The starting design was a 64-residue helical minibinder, set against a STAS/SEC14 domain-containing protein from Nisaea.

Target sequence: MTLSKVSATPSNEVEPLSWRVDTDRQLLFIDLASGFTDYDLTKHIPTIWKENPDIIWFNVVVDQHRNDETNNWSWNGLLTIAQEWQAYAQGRNSGKHVAIVTENYWITQLVNKALGPIFPGSTFKCFKDHAEATAWALTGPRPEMQ

Starting binder sequence: SFYEFLQEFLREQLPDFQEQMKNAKSKKERRKIKREFLAFLVMIMKGQEDELDELLKDNDLEED

In silico complex, binder last:
Amino acid sequence: MTLSKVSATPSNEVEPLSWRVDTDRQLLFIDLASGFTDYDLTKHIPTIWKENPDIIWFNVVVDQHRNDETNNWSWNGLLTIAQEWQAYAQGRNSGKHVAIVTENYWITQLVNKALGPIFPGSTFKCFKDHAEATAWALTGPRPEMQ
Amino acid sequence: SFYEFLQEFLREQLPDFQEQMKNAKSKKERRKIKREFLAFLVMIMKGQEDELDELLKDNDLEED
């Protein structure tokens, strides 16, 4: 049997989930765009932790600015990833800051009032501006000098 | 519990939704507010069928 099909066409589609690590500032940046789903939430985000163990100690900026479709992911997806995080983190990095960049009023209300209870040990705050979010995330816990 | 959290959260959000609708300056803006709120409700309620049934029974959503 001979394989005759080769995909050579580069994709120009916007990625629903992308991420980068800034080791010098101990920050994880996550970017969520339209098309982001429960599959991305429950399968791809935990892979970031597992492939990059050091980021458990990092503060986080989650940019949802381009994600204007909230019906492709769900509260159950958030509960699932919260449970996976709890099992993975086991109380490490308590008090870390997770900044959420969004202009969606209802997501802001959800973050401000609901995410803390399902992600114990993390502090969440919403911002409309990515730079403000980053500045606040940097105020999270850091190794102490003794 | 999730039921108690959801009941209180929605009770707080309905007045905000009503105020946004009241203050909207155009039909286009009202449509956007409705669409965003309904999409948010779908996101919250997806997979929560038992909790949704309990919420609808206790809150008499016909009063909105």

The binder lay on the target with its first two helices. Its Phe2 and Phe5 met the target's Trp75, and its Phe9 rested on the target's Gln109, Leu110 and Lys113. Further along, the binder's Phe17, Phe37 and Phe40 gathered around the target's Trp106, while the end of helix 2 followed a target loop leading into Trp75.

All structures and binding outcomes here were computed, not measured, and reflect a model's judgment of the interface. Each candidate was built on and compared with the template, the best design up to that point.

## Candidate 1: Q13K+Q48F

Q13K+Q48F underperformed the starting design in silico. The binder's Gln13 had touched the target's Trp106 and Gln109, and its Gln48 had hydrogen-bonded to the target's Asn76. Phenylalanine cannot make that bond, but the candidate could not be placed reliably, so neither replacement can be singled out.

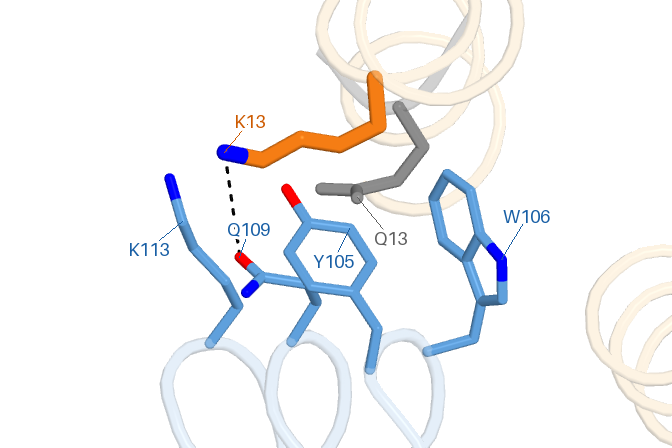
Q13K near the target's Tyr105, Trp106, Gln109 and Lys113, with the old side chain gray, the new one orange and target residues blue. Dashes in these pictures mark polar contacts in a single prediction; some don't hold up in repeat predictions, and the text doesn't count them.

## Candidate 2: K34R

K34R made no real difference in silico, and the template stayed. Neither side chain kept in contact with the target from this spot on helix 2, and both carry a positive charge.

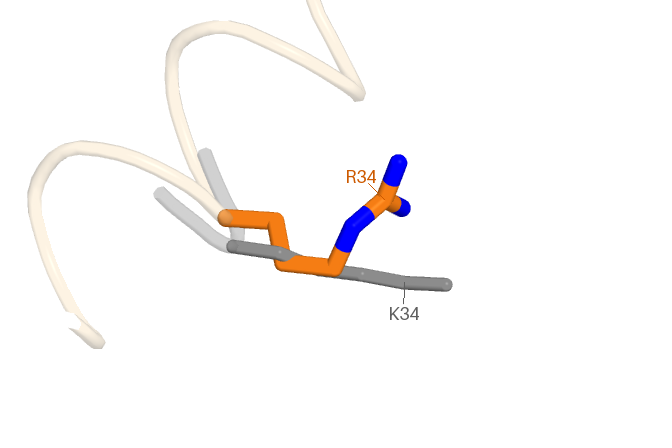
K34R, with no target residue near enough to draw.

## Candidate 3: I44W

With I44W, the binder underperformed in silico. Its Ile44, at the end of helix 2, had rested against the target's Leu110. Tryptophan left the pose uncertain, perhaps because its double ring needed more room than the site offered.

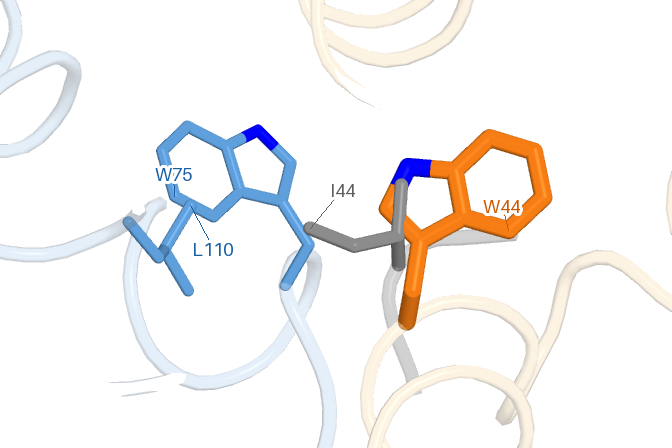
I44W beside the target's Trp75 and Leu110.

## Candidate 4: F2V

F2V outperformed the starting design by a wide margin in silico and became the template. The binder's Phe2 had leaned on the target's Trp75, whereas Val2 touched the target's Leu79.

Other contacts shifted too. The binder's Leu6 now met Trp75, its Phe5 reached the target's Pro117, and its Gln13 traded packing for a hydrogen bond with the target's Gln109. The salt bridge from binder Glu12 to target Lys113 disappeared, as did the contact from binder Gln20 to target Trp106. Removing this particular ring may have let helix 1 settle more favorably.

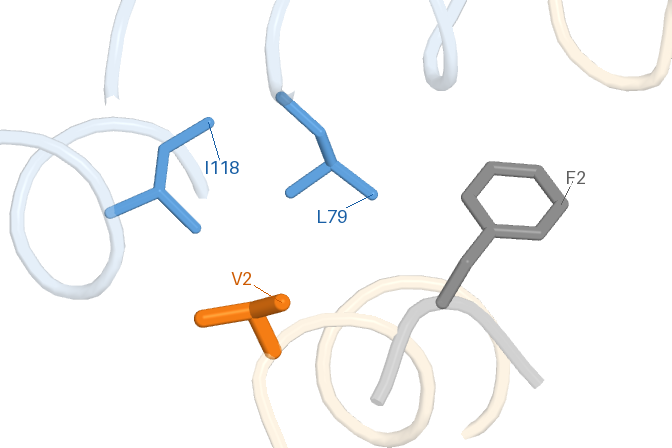
F2V near the target's Leu79 and Ile118, with the old binder superimposed on the new pose.

## Candidate 5: F40H

F40H underperformed badly in silico. The binder's Phe40, on helix 2, had covered the target's Trp106 and Leu110, and histidine gave no dependable pose. Its smaller, more polar ring was probably a poor partner for those greasy side chains.

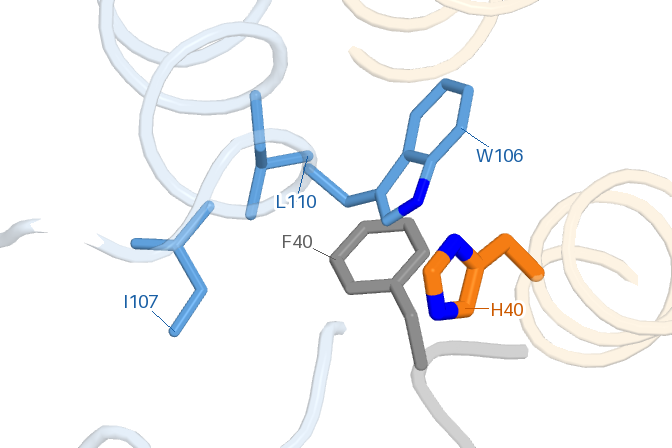
F40H near the target's Trp106, Ile107 and Leu110, with the candidate superimposed on the earlier pose.

## Candidate 6: V2I

In silico, V2I came out level with the template and was not kept. Both branched side chains touched the target's Leu79, and isoleucine's extra carbon found no new partner.

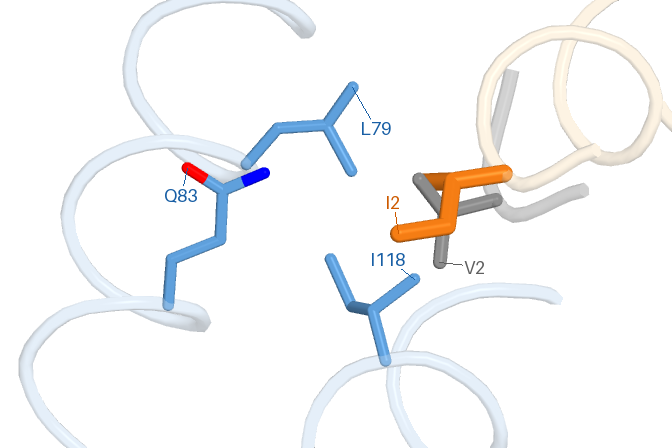
V2I with the target's Leu79, Gln83 and Ile118.

## Candidate 7: M43Q

M43Q outperformed the template in silico and took its place. The binder's Met43, late in helix 2, had been touching the target's Asn71. Gln43 kept that contact, packed against the target's Trp73 and hydrogen-bonded to its backbone, although binder Ile44 lost touch with target Trp75. An amide can donate a hydrogen bond to a loop backbone where methionine cannot, which plausibly explains the gain.

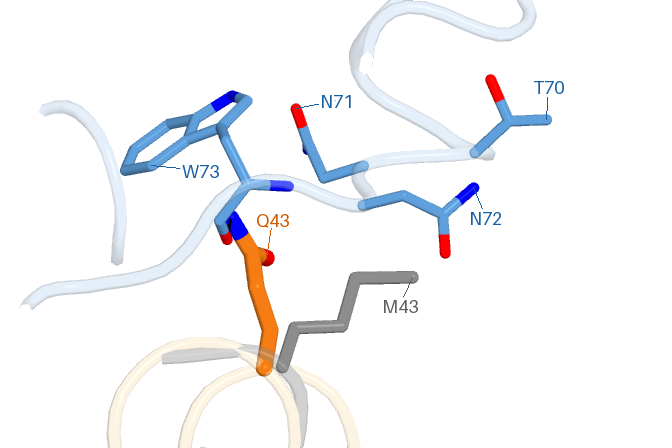
M43Q along the target's Thr70, Asn71, Asn72 and Trp73.

## Candidate 8: L56I

L56I left the computed outcome essentially unchanged and was set aside. This position on the binder's third helix had no lasting contact with the target in either form.

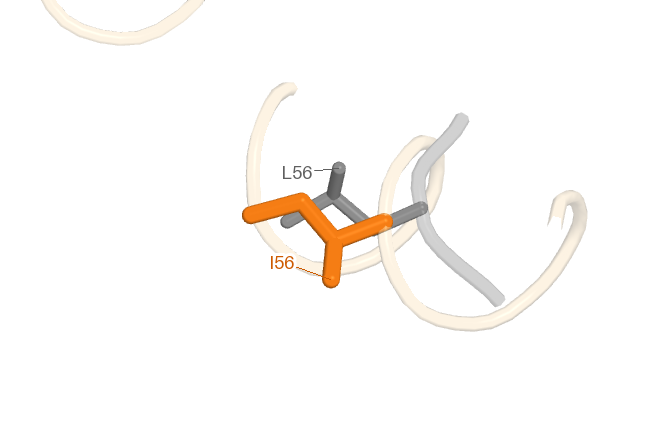
L56I, with no target residue within drawing range.

## Candidate 9: D16V+I44W

D16V+I44W underperformed severely in silico. The binder's Asp16, on helix 1, had hydrogen-bonded to the target's Tyr105 and packed against it and Trp106. The binder's Ile44 had touched the target's Trp73 and shared a backbone hydrogen bond with Trp75. No trustworthy pose emerged. Valine cannot replace aspartate's hydrogen bond, but I44W had already hurt an earlier template, so the cost of D16V alone is unknown.

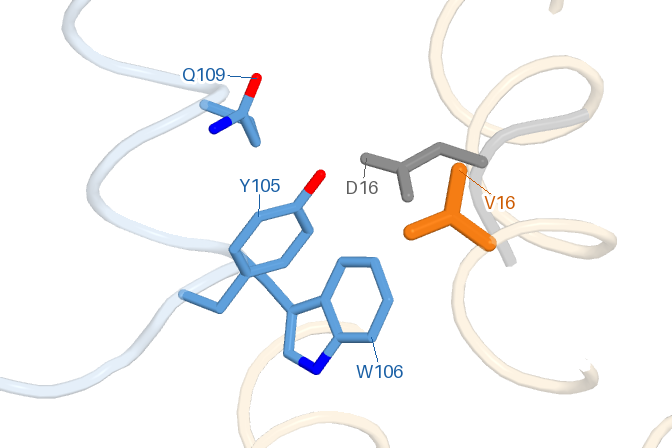
D16V facing the target's Tyr105, Trp106 and Gln109.

## Candidate 10: I44K

The I44K candidate underperformed by a long way in silico. Like isoleucine, Lys44 touched the target's Trp73 and kept the backbone bond with Trp75. It also reached the target's Leu110 and hydrogen-bonded to the Trp73 backbone, while the binder's Gln43 lost its own bond there. Lysine may have displaced a useful neighbor while bringing a charge into hydrophobic surroundings.

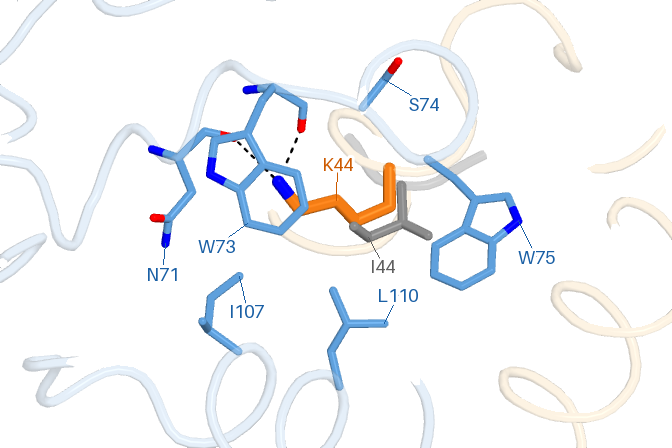
I44K among the target's Asn71, Trp73, Ser74, Trp75, Ile107 and Leu110.

## Candidate 11: Q43N+N59F

Q43N+N59F roughly tied in silico, so the template stood. The binder's shorter Asn43 no longer touched the target's Asn71, but it preserved the packing and backbone hydrogen bond with Trp73, suggesting that either amide can serve. Nearby, binder Ile44 exchanged its backbone bond with target Trp75 for packing. Position 59, on helix 3, made no regular target contact before or after.

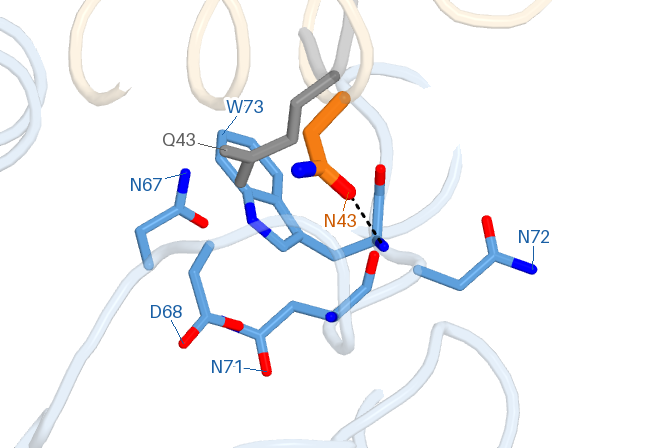
Q43N beside the target's Asn67, Asp68, Asn71, Asn72 and Trp73.

## Candidate 12: Y3D+F9M

Together, Y3D+F9M underperformed in silico. The binder's Tyr3 had packed against and hydrogen-bonded to the target's Asn76, while Asp3 only grazed the target's Trp75 and Leu79. The binder's Phe9 had spanned the target's Gln109, Leu110, Lys113 and Ala114, but Met9 held only Leu110 and Lys113. Either loss could have mattered, and the return of the salt bridge from binder Glu12 to target Lys113 did not compensate.

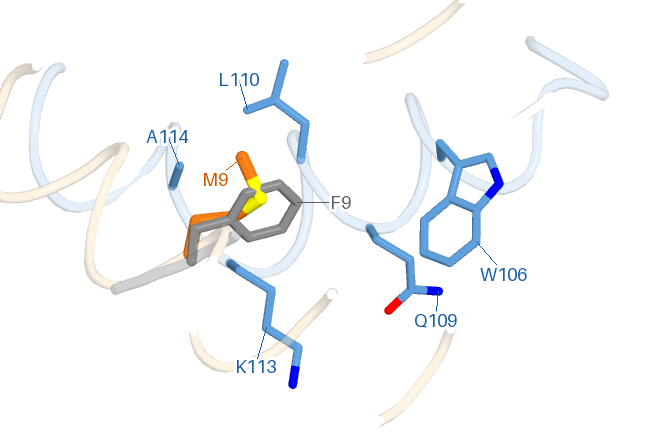
F9M against the target's Trp106, Gln109, Leu110, Lys113 and Ala114.

## Candidate 13: F9I

On its own, F9I underperformed in silico. Ile9 held none of the ring's target contacts consistently. The Glu12 salt bridge returned again, but binder Tyr3 lost its hydrogen bond to target Asn76, and binder Gln43 left target Asn71. Hydrophobicity alone seemed insufficient here without phenylalanine's reach and flat face.

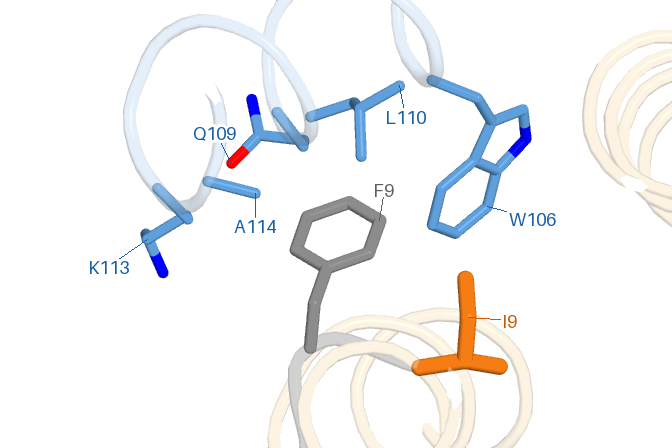
F9I opposite the target's Trp106, Gln109, Leu110, Lys113 and Ala114.

## Candidate 14: Q13L+E36I

Q13L+E36I performed much like the template in silico and was not adopted. The binder's Leu13 kept glutamine's contact with the target's Trp106 and added packing on Gln109. Position 36, on helix 2, only brushed Trp106 as either residue. Making this pair greasier brought no clear predicted benefit.

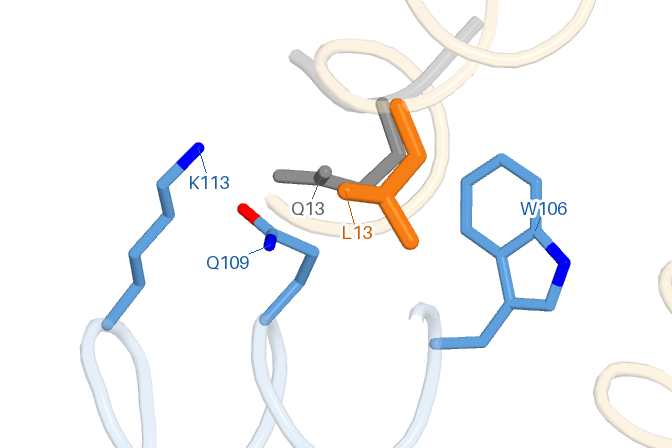
Q13L near the target's Trp106, Gln109 and Lys113.

## Candidate 15: Y3F+F40W

Y3F+F40W underperformed heavily in silico. Without its hydroxyl, binder residue 3 lost the hydrogen bond to the target's Asn76 and all stable contact. The binder's Trp40 touched the target's Trp106, Ile107 and Leu110 just as Phe40 had, while binder Ile44 switched from target Trp73 to Trp75. The missing bond, crowding by the larger ring, or both could have been responsible.

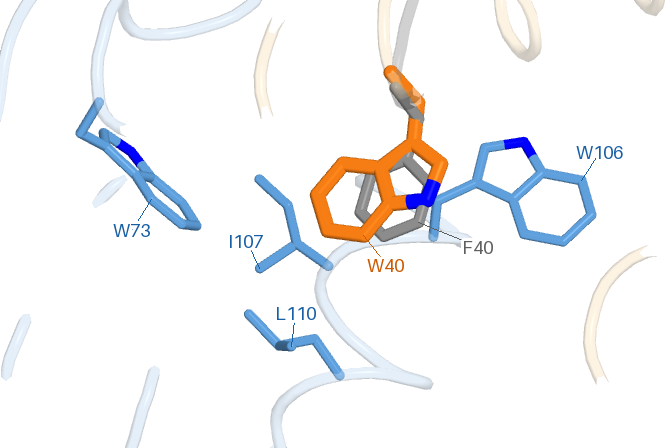
F40W with the target's Trp73, Trp106, Ile107 and Leu110.

## Candidate 16: V2Y+Q20F

V2Y+Q20F outperformed the template in silico and was carried forward. The binder's Tyr2 kept valine's contact with the target's Leu79, reached Ile118 and made a hydrogen bond involving backbone with Trp75. Its neighbor Tyr3 gained packing on the same Trp75 and Leu79.

Further down helix 1, the binder's Gln20 had scarcely met the target's Tyr105 and Trp106, whereas Phe20 packed against both rings. Both replacements extended hydrophobic contact, so the credit cannot be divided. The result also showed that the gain from F2V had not meant position 2 must be small.

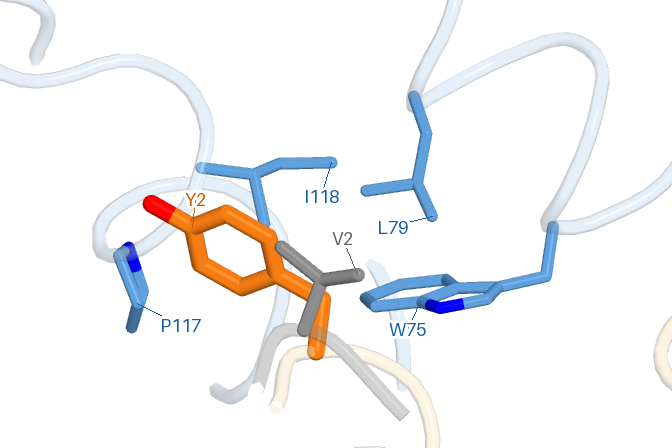
V2Y among the target's Trp75, Leu79, Pro117 and Ile118.

## Candidate 17: F9P

F9P underperformed sharply in silico. The binder's Pro9 touched the target's Trp75 and Leu110 but gave up Gln109, Lys113 and Ala114. Binder Tyr2 also lost its bond with target Trp75 and its contact with Ile118. Proline removes both the broad ring and a backbone hydrogen-bond donor, so it may have distorted helix 1 as well.

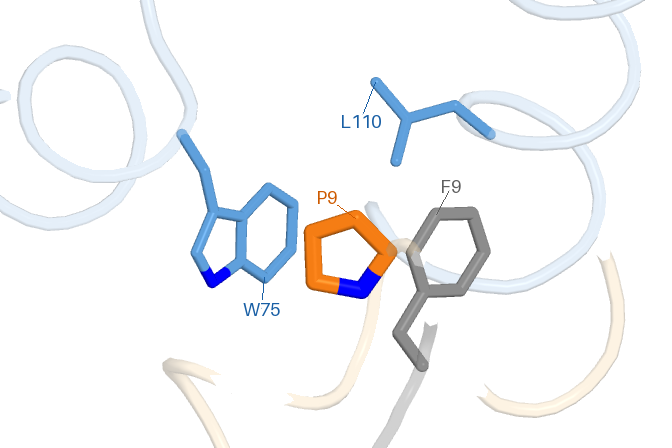
F9P near the target's Trp75 and Leu110, with the old binder superimposed on the new pose.

## The resulting design

Candidate 16 was the best overall, differing from the start by F2Y+Q20F+M43Q. It far outperformed the starting design in silico, and its interface was predicted with confidence.

Final binder sequence: SYYEFLQEFLREQLPDFQEFMKNAKSKKERRKIKREFLAFLVQIMKGQEDELDELLKDNDLEED

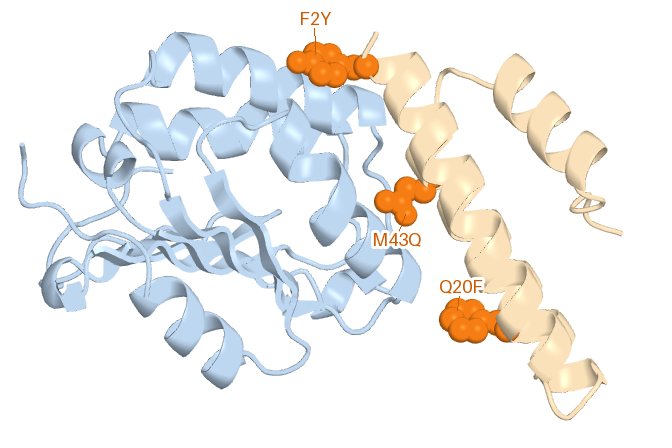
The whole final complex, with the target pale blue, the binder pale orange and the side chains that differ from the start as orange spheres.

## What this target wants

The predictions favored broad hydrophobic cover of the target's Trp106 and Leu110 region, with phenylalanine at binder positions 9 and 40. The binder's Phe17, Phe37 and Phe20 surrounded Trp106, and its Asp16 hydrogen-bonded to the target's Tyr105. The first two were never varied, and the last two were never tested alone.

Around the target's Trp75 and Leu79, the predictions favored valine or isoleucine over phenylalanine at binder position 2, and tyrosine there when paired with Phe20. Binder Tyr3 supplied a hydrogen bond to target Asn76, and both candidates that replaced it lost ground, though each carried another change. Along the target's loop, the preference was for an amide at binder position 43 to bond with the Trp73 backbone, followed by isoleucine at 44.

The predictions argued against isoleucine or proline at binder position 9, histidine at 40, and tryptophan or lysine at 44. Replacements away from the interface offered no evident gain in predicted binding.